The starting design is a nanobody against an M48 family peptidase from an unclassified Chloroflexota bacterium.

Target, possibly a single domain: MPVKVDQIVRSKRKTLALIVKPDGSLVVRAPLRVSEKSIREFIEHHAEWIKKKQAEALVALPPAPKQYVSGELFMYLGNAYPLEIVKGQKKPLLLEENFKLAESVRDHARLAFERWYRVQARQVLTERVNLYSSQYSFQYKRIGITSARTRWGSCSADGSLNFSWRLILTPIEAVDYVILHELVHTVFHNHSRKFWNKVETIMPDYKERRKWLRKNGQQLML

Starting nanobody: EVQLVESGGGLVQAGGSLGLSCSASGLTVNSYEMGWYRQAPGKQREFVARINYRGITKYADTVKGRFTISRDNAKNTVYLQMNSLKPEDTAVYYCSSEFFGKTDYWGQGTLVTVSS

Co-folded model of the target and the binder:
Amino acid sequence: MPVKVDQIVRSKRKTLALIVKPDGSLVVRAPLRVSEKSIREFIEHHAEWIKKKQAEALVALPPAPKQYVSGELFMYLGNAYPLEIVKGQKKPLLLEENFKLAESVRDHARLAFERWYRVQARQVLTERVNLYSSQYSFQYKRIGITSARTRWGSCSADGSLNFSWRLILTPIEAVDYVILHELVHTVFHNHSRKFWNKVETIMPDYKERRKWLRKNGQQLML
Amino acid sequence: EVQLVESGGGLVQAGGSLGLSCSASGLTVNSYEMGWYRQAPGKQREFVARINYRGITKYADTVKGRFTISRDNAKNTVYLQMNSLKPEDTAVYYCSSEFFGKTDYWGQGTLVTVSS
Repeated sequence: MPVKVDQIVRSKRKTLALIVKPDGSLVVRAPLRVSEKSIREFIEHHAEWIKKKQAEALVALPPAPKQYVSGELFMYLGNAYPLEIVKGQKKPLLLEENFKLAESVRDHARLAFERWYRVQARQVLTERVNLYSSQYSFQYKRIGITSARTRWGSCSADGSLNFSWRLILTPIEAVDYVILHELVHTVFHNHSRKFWNKVETIMPDYKERRKWLRKNGQQLML
Repeated sequence: EVQLVESGGGLVQAGGSLGLSCSASGLTVNSYEMGWYRQAPGKQREFVARINYRGITKYADTVKGRFTISRDNAKNTVYLQMNSLKPEDTAVYYCSSEFFGKTDYWGQGTLVTVSS
């Protein structure tokens, strides 16, 4: 089941509607005579919208420890995915339509998620760093993945870039902003007018991306 | 200020081809999900194609196999190659961009007319 429906409410209406509640639950409002097949097709057609709306709901909630239970939402690149616990799975954690956690590692679920996020962070963030560095002629020494909680990224004096694995939880627009911010530090070592002029020249919409991180970033945790 | 500017529209005979382009300013397309929509006279605007930041594409059933969306991040430009054009493809074509999950920006449109 690629998208979990929490409630189907049938009433006198002509059309299907999707509602994502503040707690992230999905409600479908349906006409009295609409088939379950039609409801499933409607949900599948809007799967991307649902994942994004559930992510918005999740970041709006106060931070709370994860319970690692079936149906619980976890973030990846700005989308929310429900957890499914799977018997007989060899890999500890997979992401397909849902996060799929092997039952055998349930007692170590947090570690399985952190390891998976770190692998994704290394792969995706390296790809995006190379995109911007090639396109805009930046030079950097190496990329590190950290567990930092107070910053998304940093650039050392020798041009080594470091990123919190938590950055992989954020939308790609925010990821790219942090990447560009640290790449520009390889040229301008403080937040001068020249620094921000370079950022703005490459990414004219950077202020809205920064605003998203300031508003939503503190809520992103395991 | 974000602007999306479409070009390449024109008149073409059925079975012909046209290439549309969308030049962006005020945003950097690298992160964006970009799309094309069209609106025929007297009809609602309808989805045509979209391409995400990794180059994964999606098409309306009516254009699959005939239209190709692509992006050039270095030129800050998105393209729609339209082949095997039909009279029902006649419409104003709009470029769009999705920012943090919302379709926030639209171009002014470019007219494509396909004659029989």

Numbering runs sequentially along each chain, without an antibody scheme. All structures and changes in binding are computed, not measured.

The nanobody sits on a largely helical surface. Its CDR1 runs past target R128, Y132, Q135, D176 and D205, while Y53 in CDR2 rests on target I172. In CDR3, F99 and F100 lie around target E173 and R209, and binder E33 and E98 form salt bridges with target K52.

## Candidate 1: F100E

Binder F100 packs against target P171, E173, A174, R209 and W212, and its backbone hydrogen-bonds to E173. Variant F100E behaves as a severely compromised binder in the prediction. No reliable pose emerges, probably because a carboxylate cannot replace the ring's packing and brings negative charge near target E173.

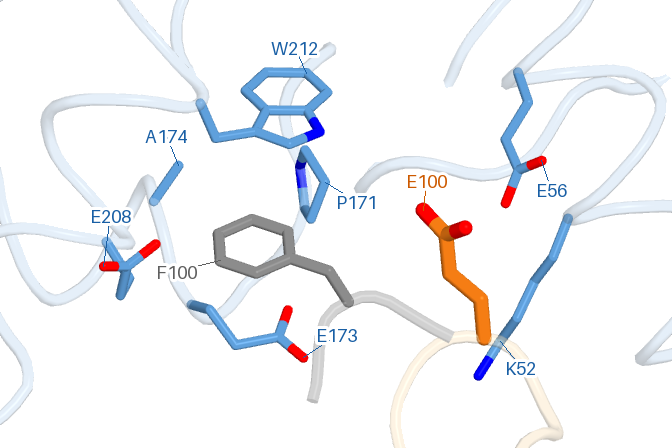
F100E overlaid on the earlier pose near target P171, E173 and W212, with the old side chain gray, the new one orange and target residues blue. The close-ups each come from a single predicted structure, whose polar contacts are dashed; some don't hold up in repeat predictions, and the text doesn't count them.

## Candidate 2: N30H

In CDR1, N30 lies against target L131 and Y132 and hydrogen-bonds to Q135 and, through its backbone, R128. The predicted annotation for N30H is strongly affinity-reducing. Histidine bonds to target Y136 instead of Q135, and binder Y32 stops packing on target D205. The larger ring may nudge the loop out of place.

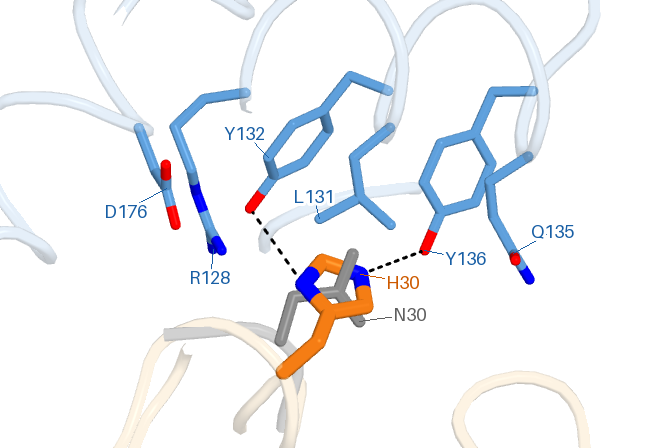
N30H beside target R128, Y132, Q135 and Y136.

## Candidate 3: L27K and N30Y

Binder L27 only grazes target P204 and D205, while N30 holds Q135 and R128. Compared with the best design so far, the binder carrying L27K and N30Y shows a large predicted loss of affinity. Its placement is uncertain. Tyrosine may crowd the site, but the edits cannot be separated.

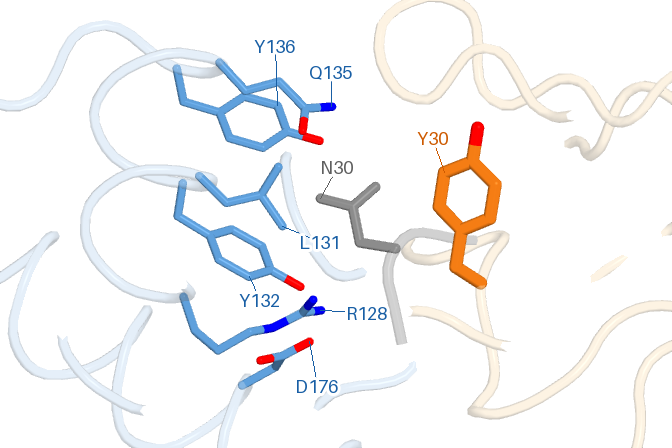
N30Y overlaid on the earlier pose near target Y132 and Q135.

## Candidate 4: N30R and E98T

These edits replace the binder's asparagine at target Q135 and its CDR3 glutamate paired with target K52. Together they are expected to weaken binding greatly. The model finds no convincing pose. Arginine near target R128 could be repelled, though neither edit is tested alone.

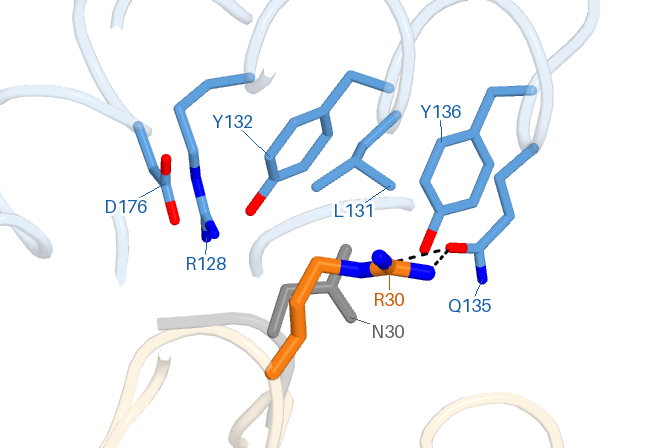
N30R near target R128, Y132 and Q135.

## Candidate 5: Y32I and E98T

In CDR1, Y32 packs against and hydrogen-bonds to target D205, while binder E98 pairs with target K52. The variant behaves as an improved binder in the model and becomes the best design so far, carrying both edits forward.

Binder I32 merely brushes target R209, T98 brushes E173, and both salt bridges to K52 disappear. However, binder L27 and F99 now pack on target D205, and binder S31 on target D176. Smaller side chains may let the loops settle closer, although the credit belongs to the pair.

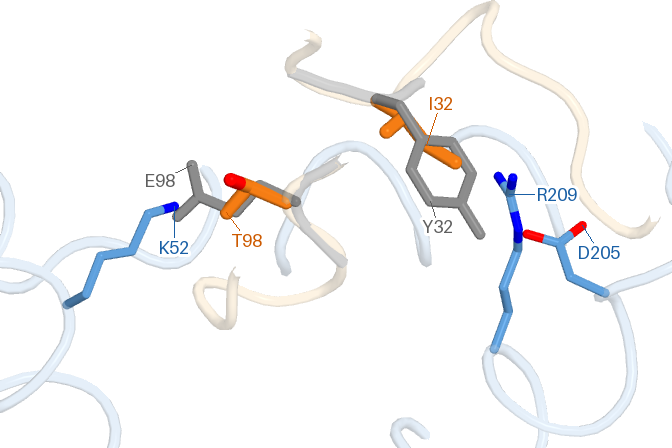
Y32I and E98T with target K52, D205 and R209.

## Candidate 6: N30I

Binder N30 still bonds to target Q135 and R128 and rests on Y132. The computed annotation for N30I is strongly affinity-reducing, and no dependable pose remains. Isoleucine is similar in size but branched and nonpolar, suggesting that the amide's shape and hydrogen bonding matter.

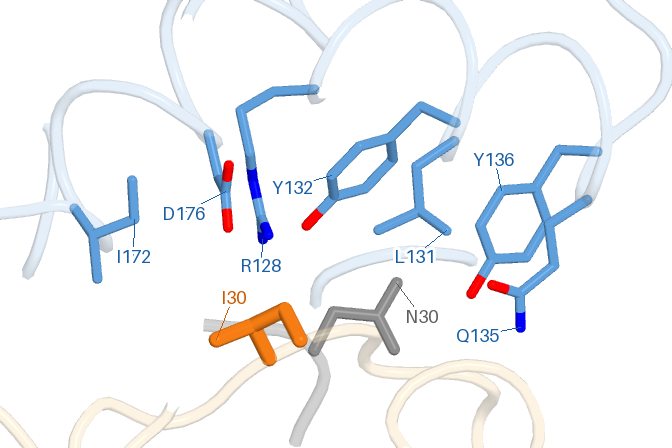
N30I near target R128, Y132 and Q135.

## Candidate 7: N30F and F100L

Here the binder's asparagine at target Q135 changes along with its ring at target P171 and W212. Against the best design so far, this candidate shows a large predicted loss of affinity. F30 keeps only the packing on target Y132, and L100 no longer reaches target A174 or R209. Binder T28 and S31 lose contacts too, so the cost may be spread over both loops.

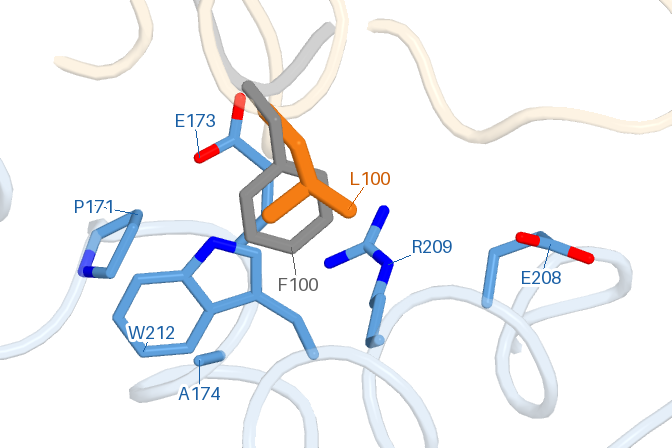
F100L among target P171, E173, A174, R209 and W212.

## Candidate 8: E33Y

Binder E33, in CDR1, sits near the like charge of target E48. E33Y is expected to weaken binding, and the tyrosine makes no lasting target contact. Removing an apparent repulsion does not help, and the contacts do not explain why.

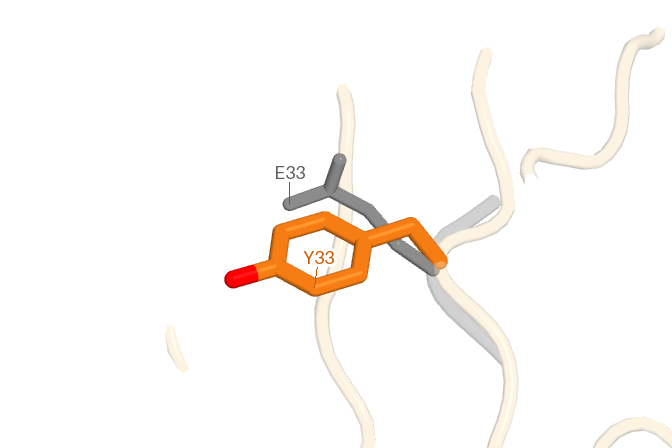
E33Y, with no target residue close enough to draw.

## Candidate 9: G26R

At the start of CDR1, G26 skims target P204 and D205. Variant G26R behaves in the model as a binder about equivalent to the best design so far, and is not kept. Arginine forms a salt bridge with target E200, but at the interface's edge, competition from water probably limits its value.

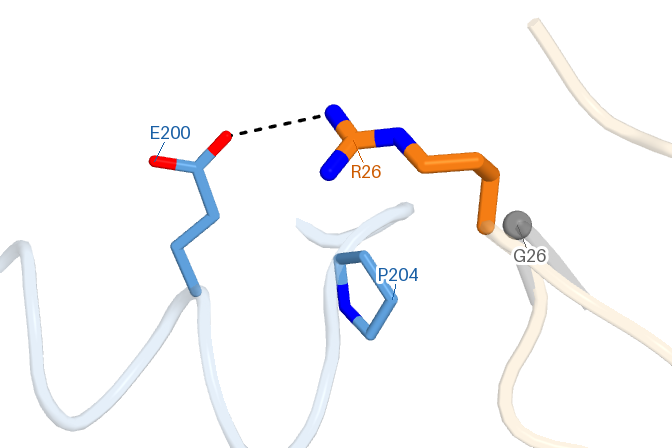
G26R with target E200 and P204.

## Candidate 10: R54K

In the best design so far, R54 of CDR2 forms a salt bridge with target E127. The predicted annotation for R54K is roughly affinity-neutral, and arginine stays. Lysine holds no steady target contact, which suggests that this bridge contributes little.

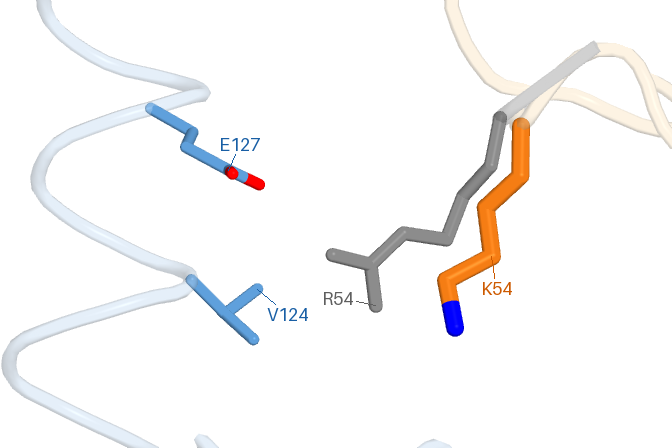
R54K near target V124 and E127.

## Candidate 11: N30F

Binder N30, with its bonds to target Q135 and R128, now changes to phenylalanine alone. Compared with the best design so far, the variant shows a predicted loss of affinity.

F30 keeps the backbone bond to R128 and packs on target L131 and Y132, but cannot hydrogen-bond to Q135. Binder Y53 gains a backbone bond to target R128, while binder L27, T28 and S31 lose contacts. Extra packing apparently cannot replace the amide. The loss is smaller than in candidate 7, implying that F100L adds its own cost.

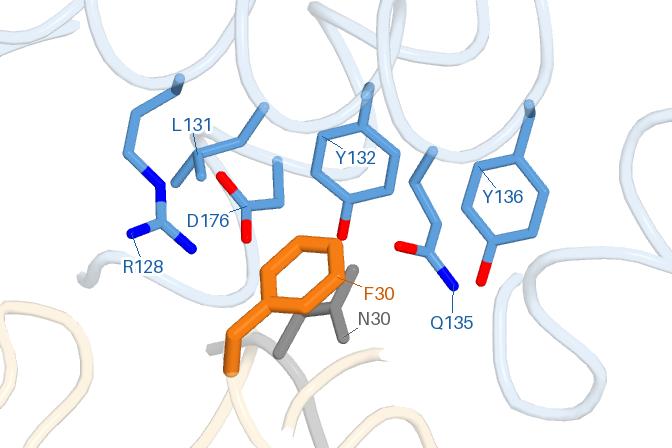
N30F beside target L131, Y132 and Q135.

## Candidate 12: F99H and G101W

In CDR3, F99 packs on target E173, D205, E208 and R209, while G101 hardly meets K52 and E173. F99H with G101W is expected to weaken binding greatly.

The loop rearranges: binder W101 occupies the patch at target P171, A174 and W212, and binder F100 shifts toward target K52 and G78. Binder H99 hydrogen-bonds to target E173 and K52. Binder L27 and T28 lose contacts, as does R50, which had paired with target E48. Filling the patch from another position seems to disturb the wider fit.

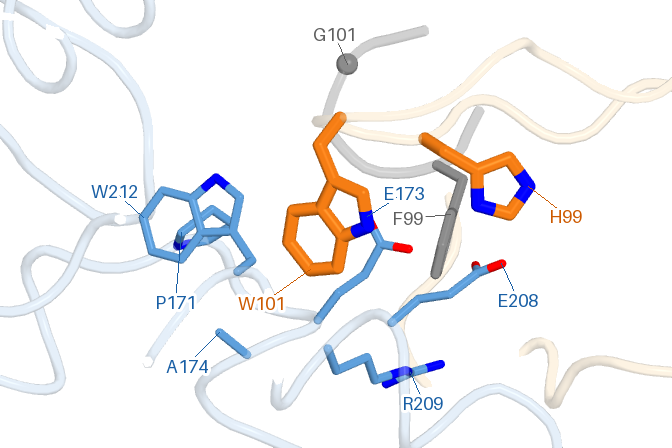
G101W and F99H near target P171, E173 and W212, with the old binder overlaid on the new pose.

## Candidate 13: G101Y

This time only G101, lightly touching target K52 and E173, changes. Variant G101Y behaves in the prediction much like the best design so far, and glycine stays. Tyrosine packs on target K52, A55, E56, G78 and P171 and bonds to the G78 backbone, while binder R54 loses its bridge to target E127. There is evidently room for a ring, but the contacts leave the lack of gain unexplained.

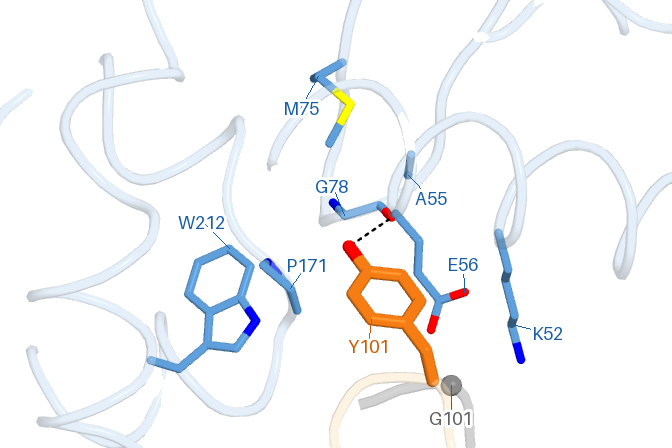
G101Y among target K52, A55, E56, G78 and P171.

## Candidate 14: S31H

In CDR1, S31 nestles against target I172, E173 and D176 and hydrogen-bonds to D176 and R209. The computed annotation for S31H is strongly affinity-reducing. No pose can be trusted, plausibly because a ring cannot fit where the small hydroxyl sits.

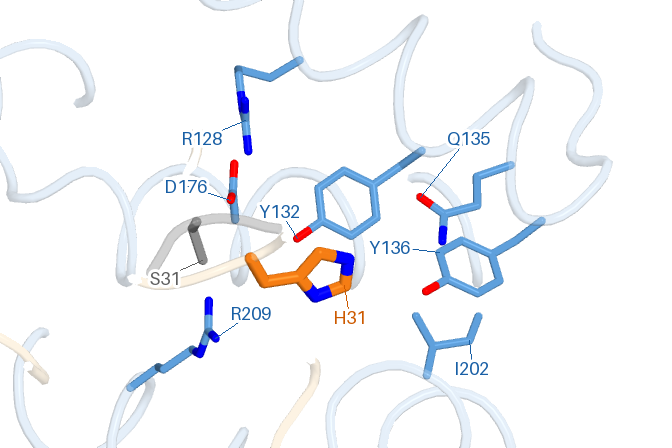
S31H near target Y132, D176 and R209.

## Candidate 15: L27T and S31Q

Binder L27 rests on target D205, and S31 links target D176 and R209. Relative to the best design so far, the binder carrying both edits shows a predicted loss of affinity.

T27 hydrogen-bonds to D205. Q31 gives up D176, packing on target Y132 and bonding to target R209 and the I202 backbone. Binder N30 loses its hold on target R128 and Y132, and T28 its backbone bond to R209. The longer glutamine may displace its neighbours, though L27T could contribute.

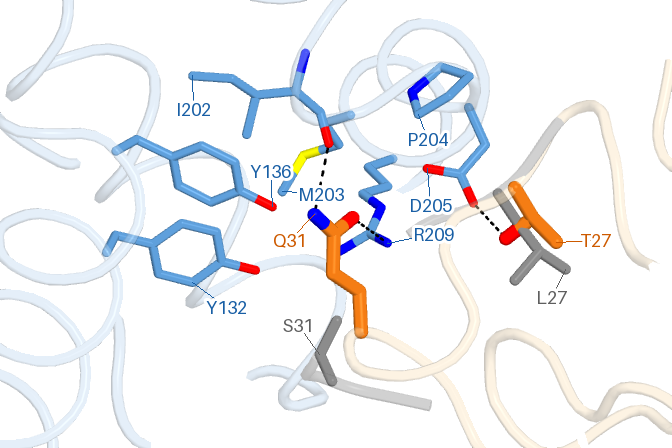
S31Q and L27T with target Y132, I202, D205 and R209.

## Candidate 16: V29I

V29 lies within CDR1 and has no persistent target contact. V29I is expected to improve binding and is carried forward into the best design so far. Isoleucine makes no steady contact either, so the interface offers no direct explanation. The added methyl group might support the loop from within.

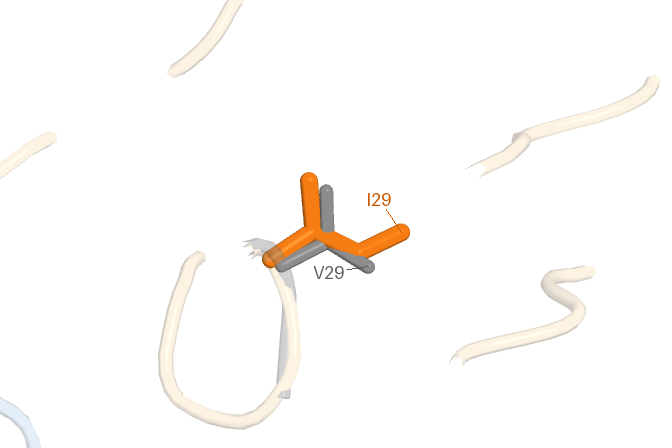
V29I, with no target residue close enough to draw.

## Candidate 17: R50Y and Y53F

In CDR2, R50 pairs with target E48 and Y53 rests on target I172. The variant behaves as a severely compromised binder in the model, without a credible pose. Losing the charge pair is a plausible cause, but the missing hydroxyl cannot be ruled out.

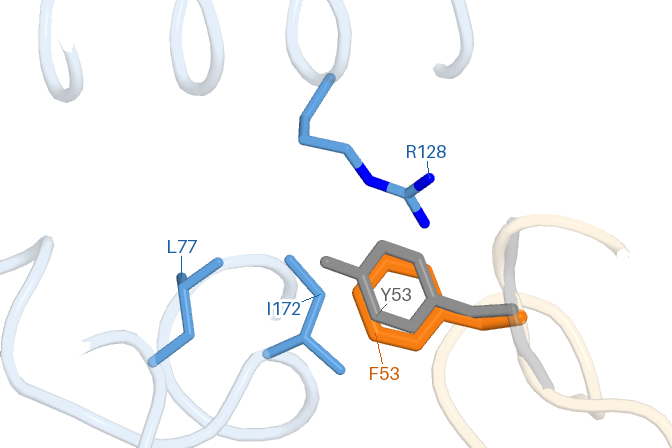
Y53F overlaid on the earlier pose near target L77, R128 and I172.

## Candidate 18: K58I

Also in CDR2, K58 makes only glancing contact with target H45. The predicted annotation for K58I is strongly affinity-reducing, and the pose becomes unreliable. So light a contact does not explain this, though positive charge near target E48 may matter.

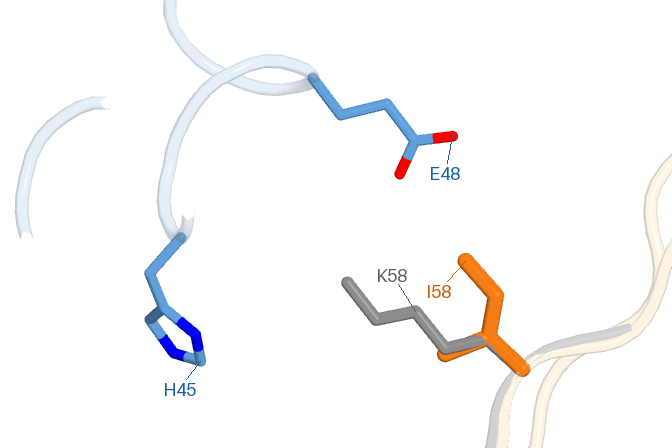
K58I overlaid on the earlier pose near target H45 and E48.

## What the target wants

The best design overall is candidate 16, combining V29I, Y32I and E98T. Its interface is modelled with confidence, and it is predicted to bind far better than the start.

Final nanobody: EVQLVESGGGLVQAGGSLGLSCSASGLTINSIEMGWYRQAPGKQREFVARINYRGITKYADTVKGRFTISRDNAKNTVYLQMNSLKPEDTAVYYCSSTFFGKTDYWGQGTLVTVSS

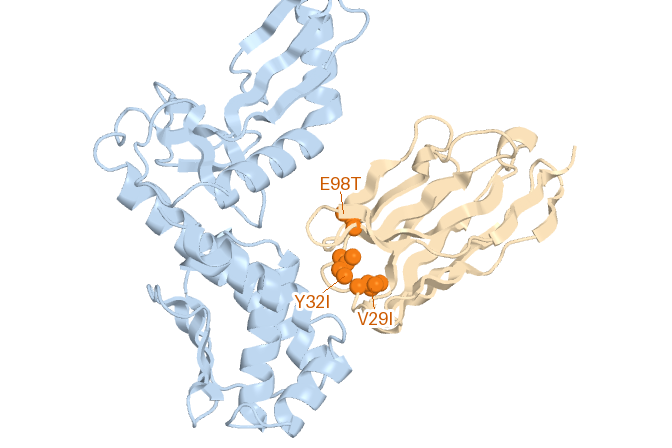
The final complex, with the target pale blue, the binder pale orange and the changed side chains as orange spheres.

The predictions favor small polar side chains at the centre of CDR1: N30 for target Q135 and R128, and S31 for target D176 and R209. Beside them, binder T28 bonds to target I202, D205 and R209. In CDR3 they favor aromatic rings, with F100 on the target patch at P171, A174 and W212, and F99 alongside at E208 and R209.

They also favor isoleucine at binder position 29, and I32 together with T98, even at the price of the salt bridges to target K52. Binder E33 and K58 are best kept, as is the pair R50 and Y53. Extra contacts from binder positions 26 and 101 bring no clear predicted gain. The main things to avoid are bulky or nonpolar replacements for N30, larger side chains at 31, and negative charge at 100.